The binder covers a surface of helices and an adjoining loop on an ArsR/SmtB family transcription factor from Micrococcaceae. All structures and binding effects described here are computed, and none is measured.

Target sequence: MVSPIRIVQTWPQEVDMALSAFGNPARLEVLCFLHDHGPSYFGNILEGVGSSPSSLARTLKFLEQDLGVITGDVPLGERKGRAPRYSLNEDKVRKAINGLRTRLLD

Starting binder, a 70-residue minibinder: MEEYEEMKKLFIKMVEEEYGIDDLSSEEKAAIYEIFKEFIEEDEDFDEDLLWVLVNWVAERIKERRKEQQ

In silico complex, binder last:
């Protein structure tokens, strides 16, 4: 059922973000796609990644709403008939990368 | 189940009404149902914003395929 979980000290927020965003192949694949192609609609991302439509939708929700590492250009709650383009939030990604760098190297 | 069937009908209506798509074929409905079924089976909270992402995409794809068919 659930993978064994080691009891671990609380990570700094930026390290937690990096683990959540980069430590999952499907999530990382989406982030890389957006880096490579720029702002993209759901259908464009779907063609470029190996996820099903439902899985991709959940991944985008998590990356946007929980982590904030991507941003849709239509506000939440206003997306009836208005498909957003998703963009990488470079500031948030840099903070996550810097968190890892600091924890591991500094 | 009556609730499940009503939700499927609602999903179809959202595609039809929001995008002005008439006369969905059996094949188009089947594709919509598969996406809806997969979404429901994941047991996540029903999230309206997530649902609209899927509905928007499905509707755009149907319009594109119909345009390509002449």
């Amino acid at each position: 059922m659930v993978s064994p979980i080691r009891i671990v000290q609380t990570w700094p927020q930026e390290v937690d973000m990096a683990l959540s965003a980069f430590g999952n192949p499907a999530r990382l694949e989406v982030l890389c796609f957006l880096h490579d192609h720029g702002p993209s609609y759901f259908g464009n991302i779907l063609e470029g990644v190996g996820s099903s439509p439902s899985s991709l939708a959940r991944t985008l929700k998590f990356l946007e709403q929980d982590l904030g590492v991507i941003t849709g250009d239509v506000p939440l709650g206003e997306r009836k008939g208005r498909a957003p383009r998703y963009s990488l939030n470079e500031d948030k990604v840099r903070k996550a990368i810097n968190g890892l760098r600091t924890r591991l190297l500094d | 189940m009556e609730e499940y069937e009503e939700m499927k009908k609602l999903f179809i209506k959202m595609v039809e009404e929001e995008y002005g798509i008439d006369d969905l074929s059996s094949e188009e409905k089947a594709a919509i149902y598969e996406i809806f079924k997969e979404f429901i089976e994941e047991d996540e909270d029903f999230d309206e914003d997530l649902l609209w992402v899927l509905v928007n995409w499905v509707a755009e794809r149907i319009k594109e395929r119909r345009k390509e068919q002449q």

At the outset, the binder's third helix lies across target Phe42, Leu46, Pro53 and Ala57 and reaches the target loop at Arg79 to Gly81. Its second helix meets target Ser54 and Arg58, and the loop between the two meets target Lys61. Mutated residues always belong to the binder. Each variant is built on and compared with the current lead, initially the starting binder.

The first variant has alanine in place of Ile35, which grazes target Ser54, and tyrosine in place of Glu44, which has no steady contact. For this binder, the pair is predicted to be binding-neutral. Ala35 still grazes Ser54 and Tyr44 only brushes target Arg58, suggesting that both positions are peripheral.

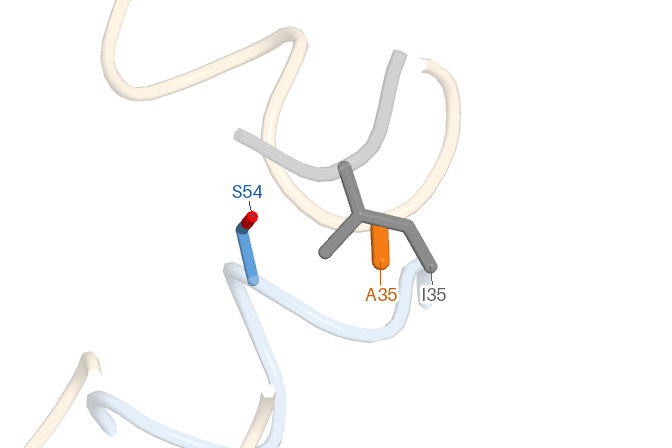
Alanine in place of Ile35 beside target Ser54, with the old side chain gray, the new one orange and target residues blue. In every panel, a dashed line is a polar contact in that particular model; a bond that most other predictions lack is treated as absent in the text.

Tryptophan in place of Asp47 accompanies leucine in place of Trp57. Asp47 forms a salt bridge with target Lys61, and Trp57 rests on target Phe42, Leu46 and Pro53. Placed in the current lead, these mutations unfavorably shift predicted binding. No reliable pose emerges, so the lost charge and the reduced hydrophobic cover are only candidate causes.

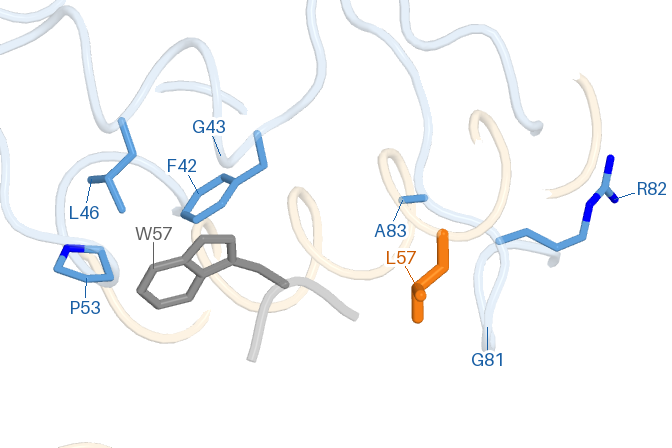
Leucine in place of Trp57, overlaid on the earlier design's pose, near target Phe42, Leu46 and Pro53.

Another variant has proline in place of Glu42, which lies against target Arg58, and glutamine in place of Glu60, which has no stable partner. It seems from the model to bind about as strongly as the current lead. Neither new residue holds a contact, but binder Glu44 now pairs with Arg58, perhaps compensating.

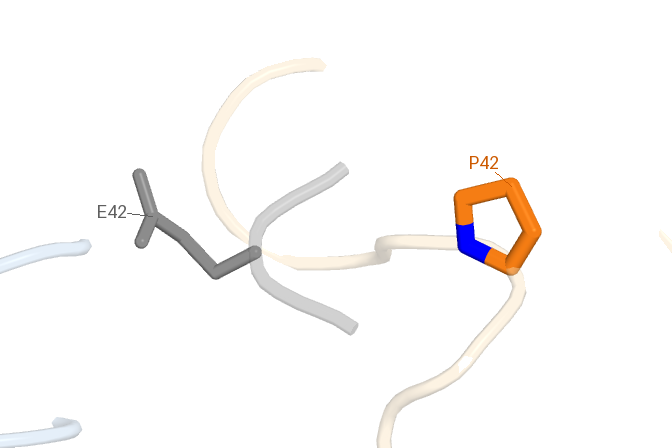
Proline in place of Glu42, with the old binder overlaid on the new pose and no target residue near enough to draw.

Serine in place of Asn56 is paired with phenylalanine in place of Trp57. Asn56 hydrogen-bonds to the backbone of target Arg79 and Gly81, while Trp57 covers the hydrophobic patch around target Phe42. The computed effect on binding is neutral. Ser56 scarcely reaches the loop, but Phe57 keeps tryptophan's partners and adds target Gly43, so a smaller aromatic ring appears adequate.

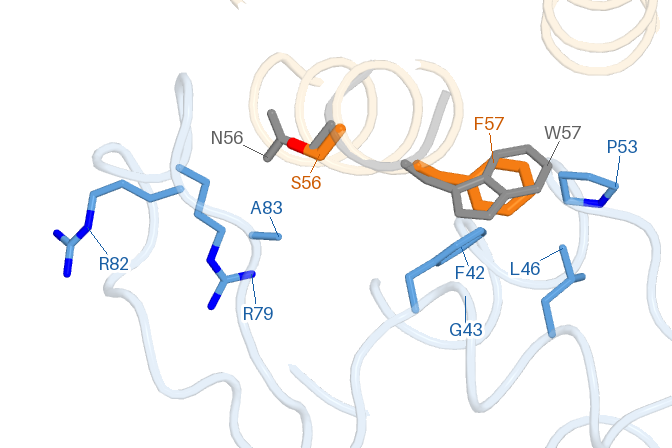
Phenylalanine in place of Trp57 and serine in place of Asn56, near target Phe42, Leu46, Pro53 and Arg79.

Glutamate in place of Asp47, the partner of target Lys61, comes with glutamine in place of Leu50, which sits on target Ala57 and Arg58. Together they leave predicted binding where it was. Glu47 touches Lys61 without the salt bridge, and Gln50 keeps leucine's contacts and adds Lys61. Position 50 apparently tolerates a polar side chain.

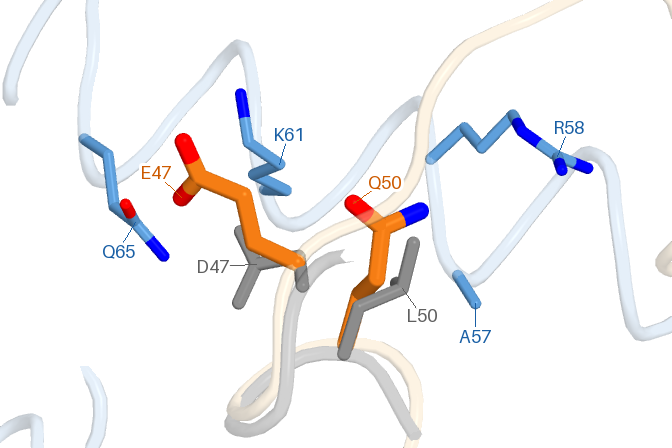
Glutamine in place of Leu50 and glutamate in place of Asp47, near target Ala57, Arg58 and Lys61.

The next variant has phenylalanine in place of Tyr19, which touches target Gly81, and glutamine in place of Val53, which touches target Phe42. It is modelled to bind about as strongly as the current lead. Both contacts persist, and Gln53 adds a hydrogen bond to target Tyr86, whose benefit may be offset by the cost of burying an amide.

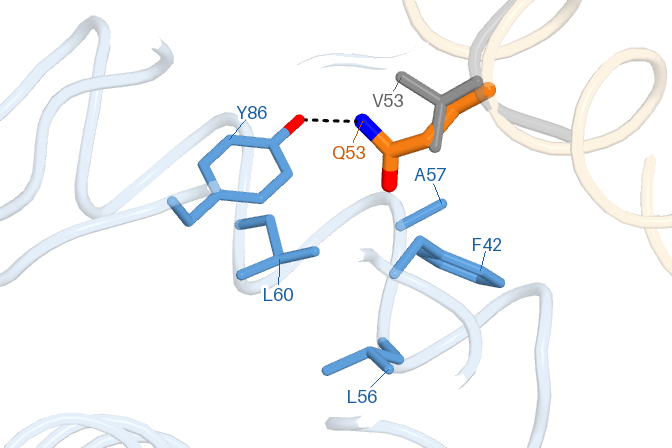
Glutamine in place of Val53, near target Phe42, Ala57 and Tyr86.

Lysine in place of Asp49, which contacts target Leu76 and the Gly77 backbone, joins histidine in place of Asn56, which bonds to the target loop backbone. For this binder, the combination is predicted to hinder binding. The pose is uncertain. Lysine may be repelled by this basic surface, or histidine may crowd the loop.

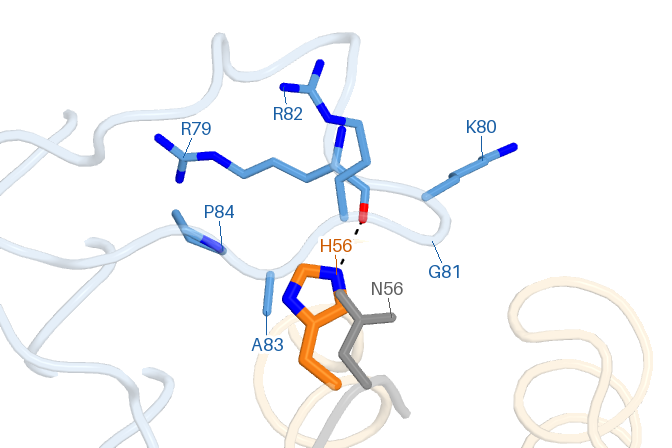
Histidine in place of Asn56, beside target Arg79 to Pro84.

Lysine in place of Tyr4, which has no lasting target contact, is combined with isoleucine in place of Trp52, which lies on target Arg79 and Lys80. The pair favorably shifts predicted binding, and this variant becomes the current lead. Lys4 stays off the target, and Ile52 retains both partners. Binder Tyr19 gains contacts with target Lys80 and the Gly81 backbone, and binder Asp49 pairs with target Lys61. The smaller residue may let the loop settle closer, although neither mutation is tested alone.

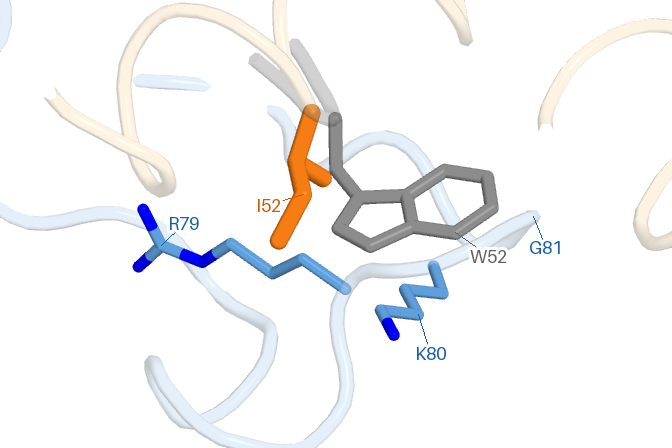
Isoleucine in place of Trp52, beside target Arg79, Lys80 and Gly81.

Alanine in place of Asp47 removes the charge facing target Lys61, alongside glutamine in place of Leu50, which now touches target Ala57, Arg58 and Lys61. The model suggests weaker binding than for the current lead. Gln50 keeps those contacts, but Ala47 touches Lys61 with no salt bridge. Since Gln50 is tolerated beside Glu47 in the earlier lead, the missing charge is the likelier cause.

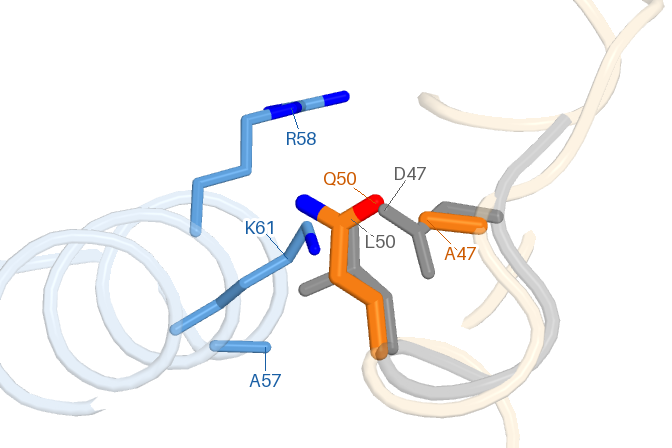
Glutamine in place of Leu50 and alanine in place of Asp47, near target Ala57, Arg58 and Lys61.

Glycine in place of Asp43, which in this lead forms a salt bridge with target Arg58, accompanies phenylalanine in place of Leu50, beside the same arginine. These mutations are expected to hinder binding. No dependable pose results. Glycine could loosen the second helix, or the ring could be too bulky for position 50.

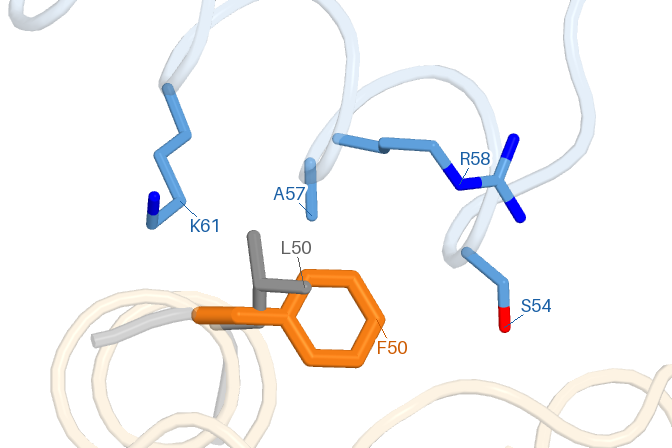
Phenylalanine in place of Leu50, near target Ser54, Ala57, Arg58 and Lys61.

One variant carries isoleucine in place of Asp43, glutamate in place of Leu50 and isoleucine in place of Val53. The first two original residues contact target Arg58, while Val53 sits on target Phe42 and Ala57. The trio shifts computed binding favorably and is carried forward as the current lead. Ile43 has no steady contact, so that salt bridge appears dispensable. Glu50 lies against target Arg58 and Lys61, Ile53 keeps valine's partners, and binder Phe46 gains target Ser54 and Arg58. An acid between basic residues and fuller hydrophobic packing may both contribute.

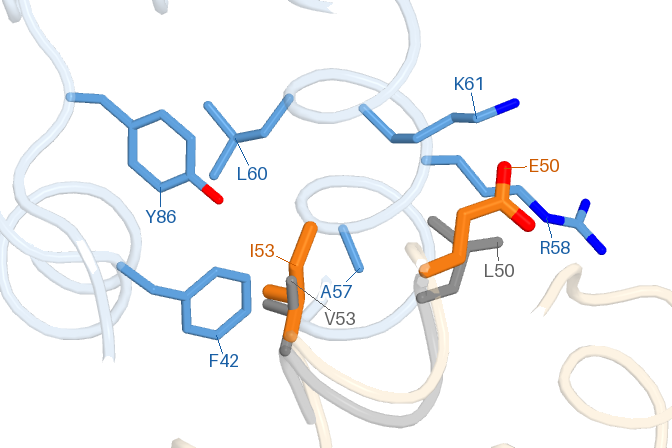
Isoleucine in place of Val53 and glutamate in place of Leu50, near target Phe42, Ala57, Arg58 and Lys61.

Lysine in place of Glu18 is paired with lysine in place of Glu42. In this lead, Glu18 forms a salt bridge with target Lys80, and Glu42 hydrogen-bonds to target Ser54. The variant is predicted to bind far less strongly than the current lead. Both lysines merely graze the target. Because proline is tolerated earlier at position 42, the lost Lys80 pairing and added positive charge are the likelier explanations.

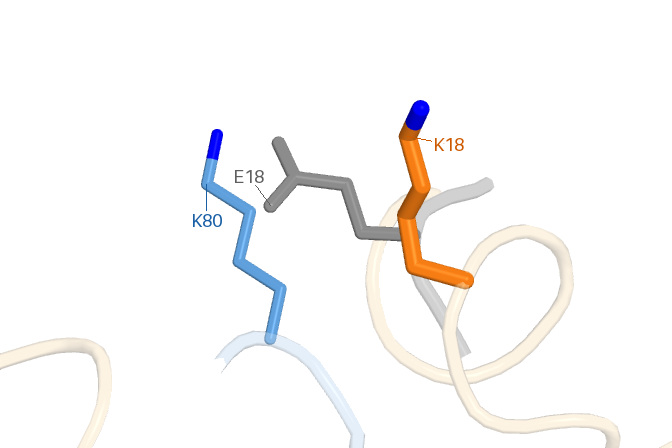
Lysine in place of Glu18, beside target Lys80.

Another variant has valine in place of Glu18, leucine in place of Glu48 and leucine in place of Asp49. Both glutamates pair with target Lys80, and Asp49 now hydrogen-bonds to target Gln65. For this binder, the set greatly hinders predicted binding. The model finds no convincing pose, plausibly because hydrophobic groups cannot satisfy these polar partners.

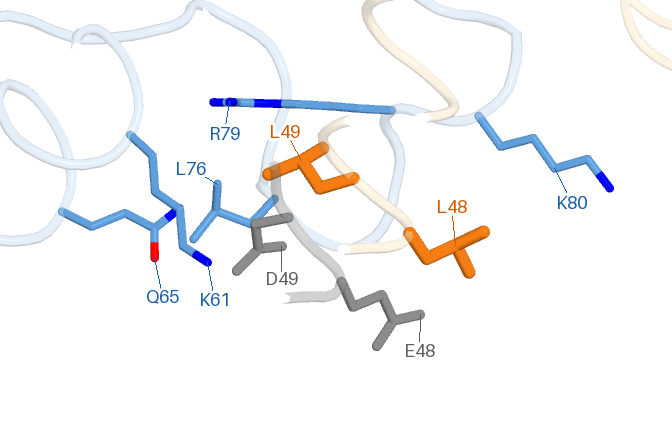
Leucines in place of Asp49 and Glu48, near target Lys61, Gln65 and Lys80.

Arginine in place of Asp47 and lysine in place of Glu48 reverse the charges that pair with target Lys61 and Lys80, respectively. In the current lead, they cause a large unfavorable shift in computed binding. Arg47 sits close to the like-charged Lys61, and Lys48 holds no contact. Attraction has probably given way to repulsion.

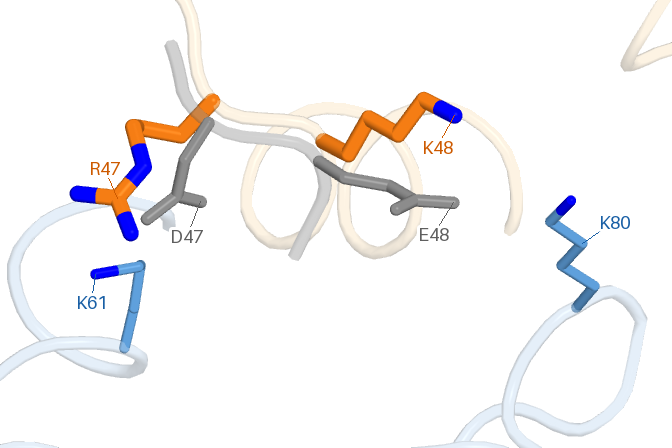
Arginine in place of Asp47 and lysine in place of Glu48, with target Lys61 and Lys80.

Leucine in place of Lys8 and leucine in place of Val55 alter two residues with no steady target contact. The model indicates stronger binding than for the current lead, which this variant replaces. Neither leucine engages the target, so contacts do not explain the gain. Better packing or helix stability within the binder is possible.

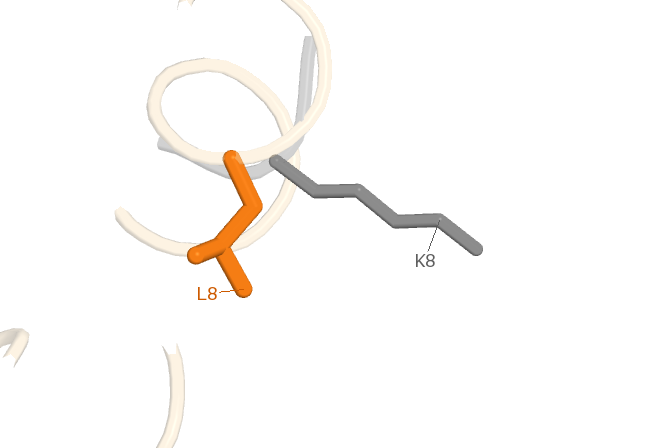
Leucine in place of Lys8, with no target residue near enough to draw.

Tryptophan in place of Tyr19, which rests on target Lys80 and Gly81, comes with leucine in place of Asn56, which bonds to the same loop's backbone. The pair is predicted to hinder binding severely. Both new residues touch the loop, but leucine cannot make asparagine's hydrogen bonds, and the links from binder Glu18 to target Lys80 and binder Asp49 to target Gln65 disappear. Since Ser56 is tolerated earlier without those backbone bonds, bulk against the loop may matter more than their loss.

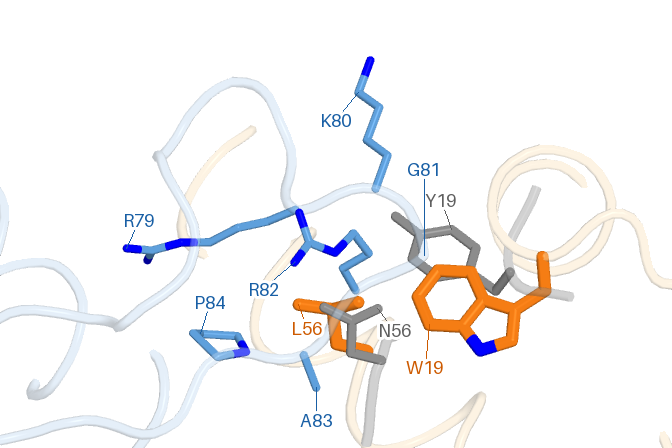
Leucine in place of Asn56 and tryptophan in place of Tyr19, beside target Arg79 to Pro84.

Isoleucine in place of Tyr19, the neighbor of target Lys80 and Gly81, accompanies histidine in place of Phe39, which lies on target Pro53 and Ser54. These mutations favorably shift predicted binding and are retained. Ile19 keeps only Lys80, His39 keeps both partners, and binder Leu54 gains target Phe42. A smaller residue beside the loop may improve the seating, but the two effects cannot be separated.

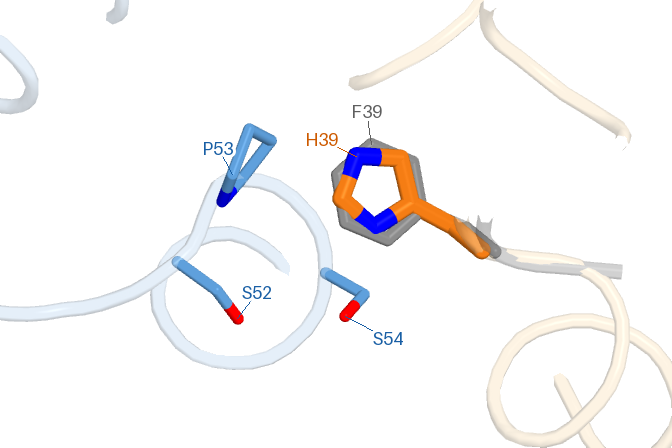
Histidine in place of Phe39, beside target Ser52, Pro53 and Ser54.

This variant is the best overall, with a confidently modelled interface and far better predicted binding than the starting binder. It carries Lys4, Leu8, Ile19, His39, Ile43, Glu50, Ile52, Ile53 and Leu55.

Final sequence: MEEKEEMLKLFIKMVEEEIGIDDLSSEEKAAIYEIFKEHIEEIEDFDEDELIILLNWVAERIKERRKEQQ

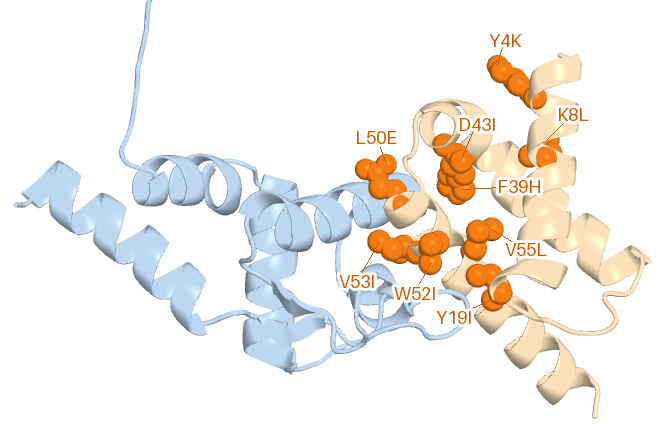
The final complex, with the target pale blue, the binder pale orange and side chains that differ from the start as orange spheres.

For this target, the predictions favor a hydrophobic center bordered by acids. Binder Ile53, Leu54 and an aromatic residue at 57 cover the patch formed by target Phe42, Leu46, Pro53 and Ala57, with binder His39 and Phe46 alongside at target Ser54. Acids at binder positions 18 and 48 meet target Lys80, those at 47 and 50 face target Lys61 and Arg58, and binder Asp49 bonds to target Gln65. Along the target loop, the models prefer moderately sized aliphatic residues at binder positions 19 and 52 and a small polar one at 56. Although the evidence comes from combined mutations, it argues against crowding that loop, stripping the acids that face the target's lysines or, especially, replacing them with positive charges.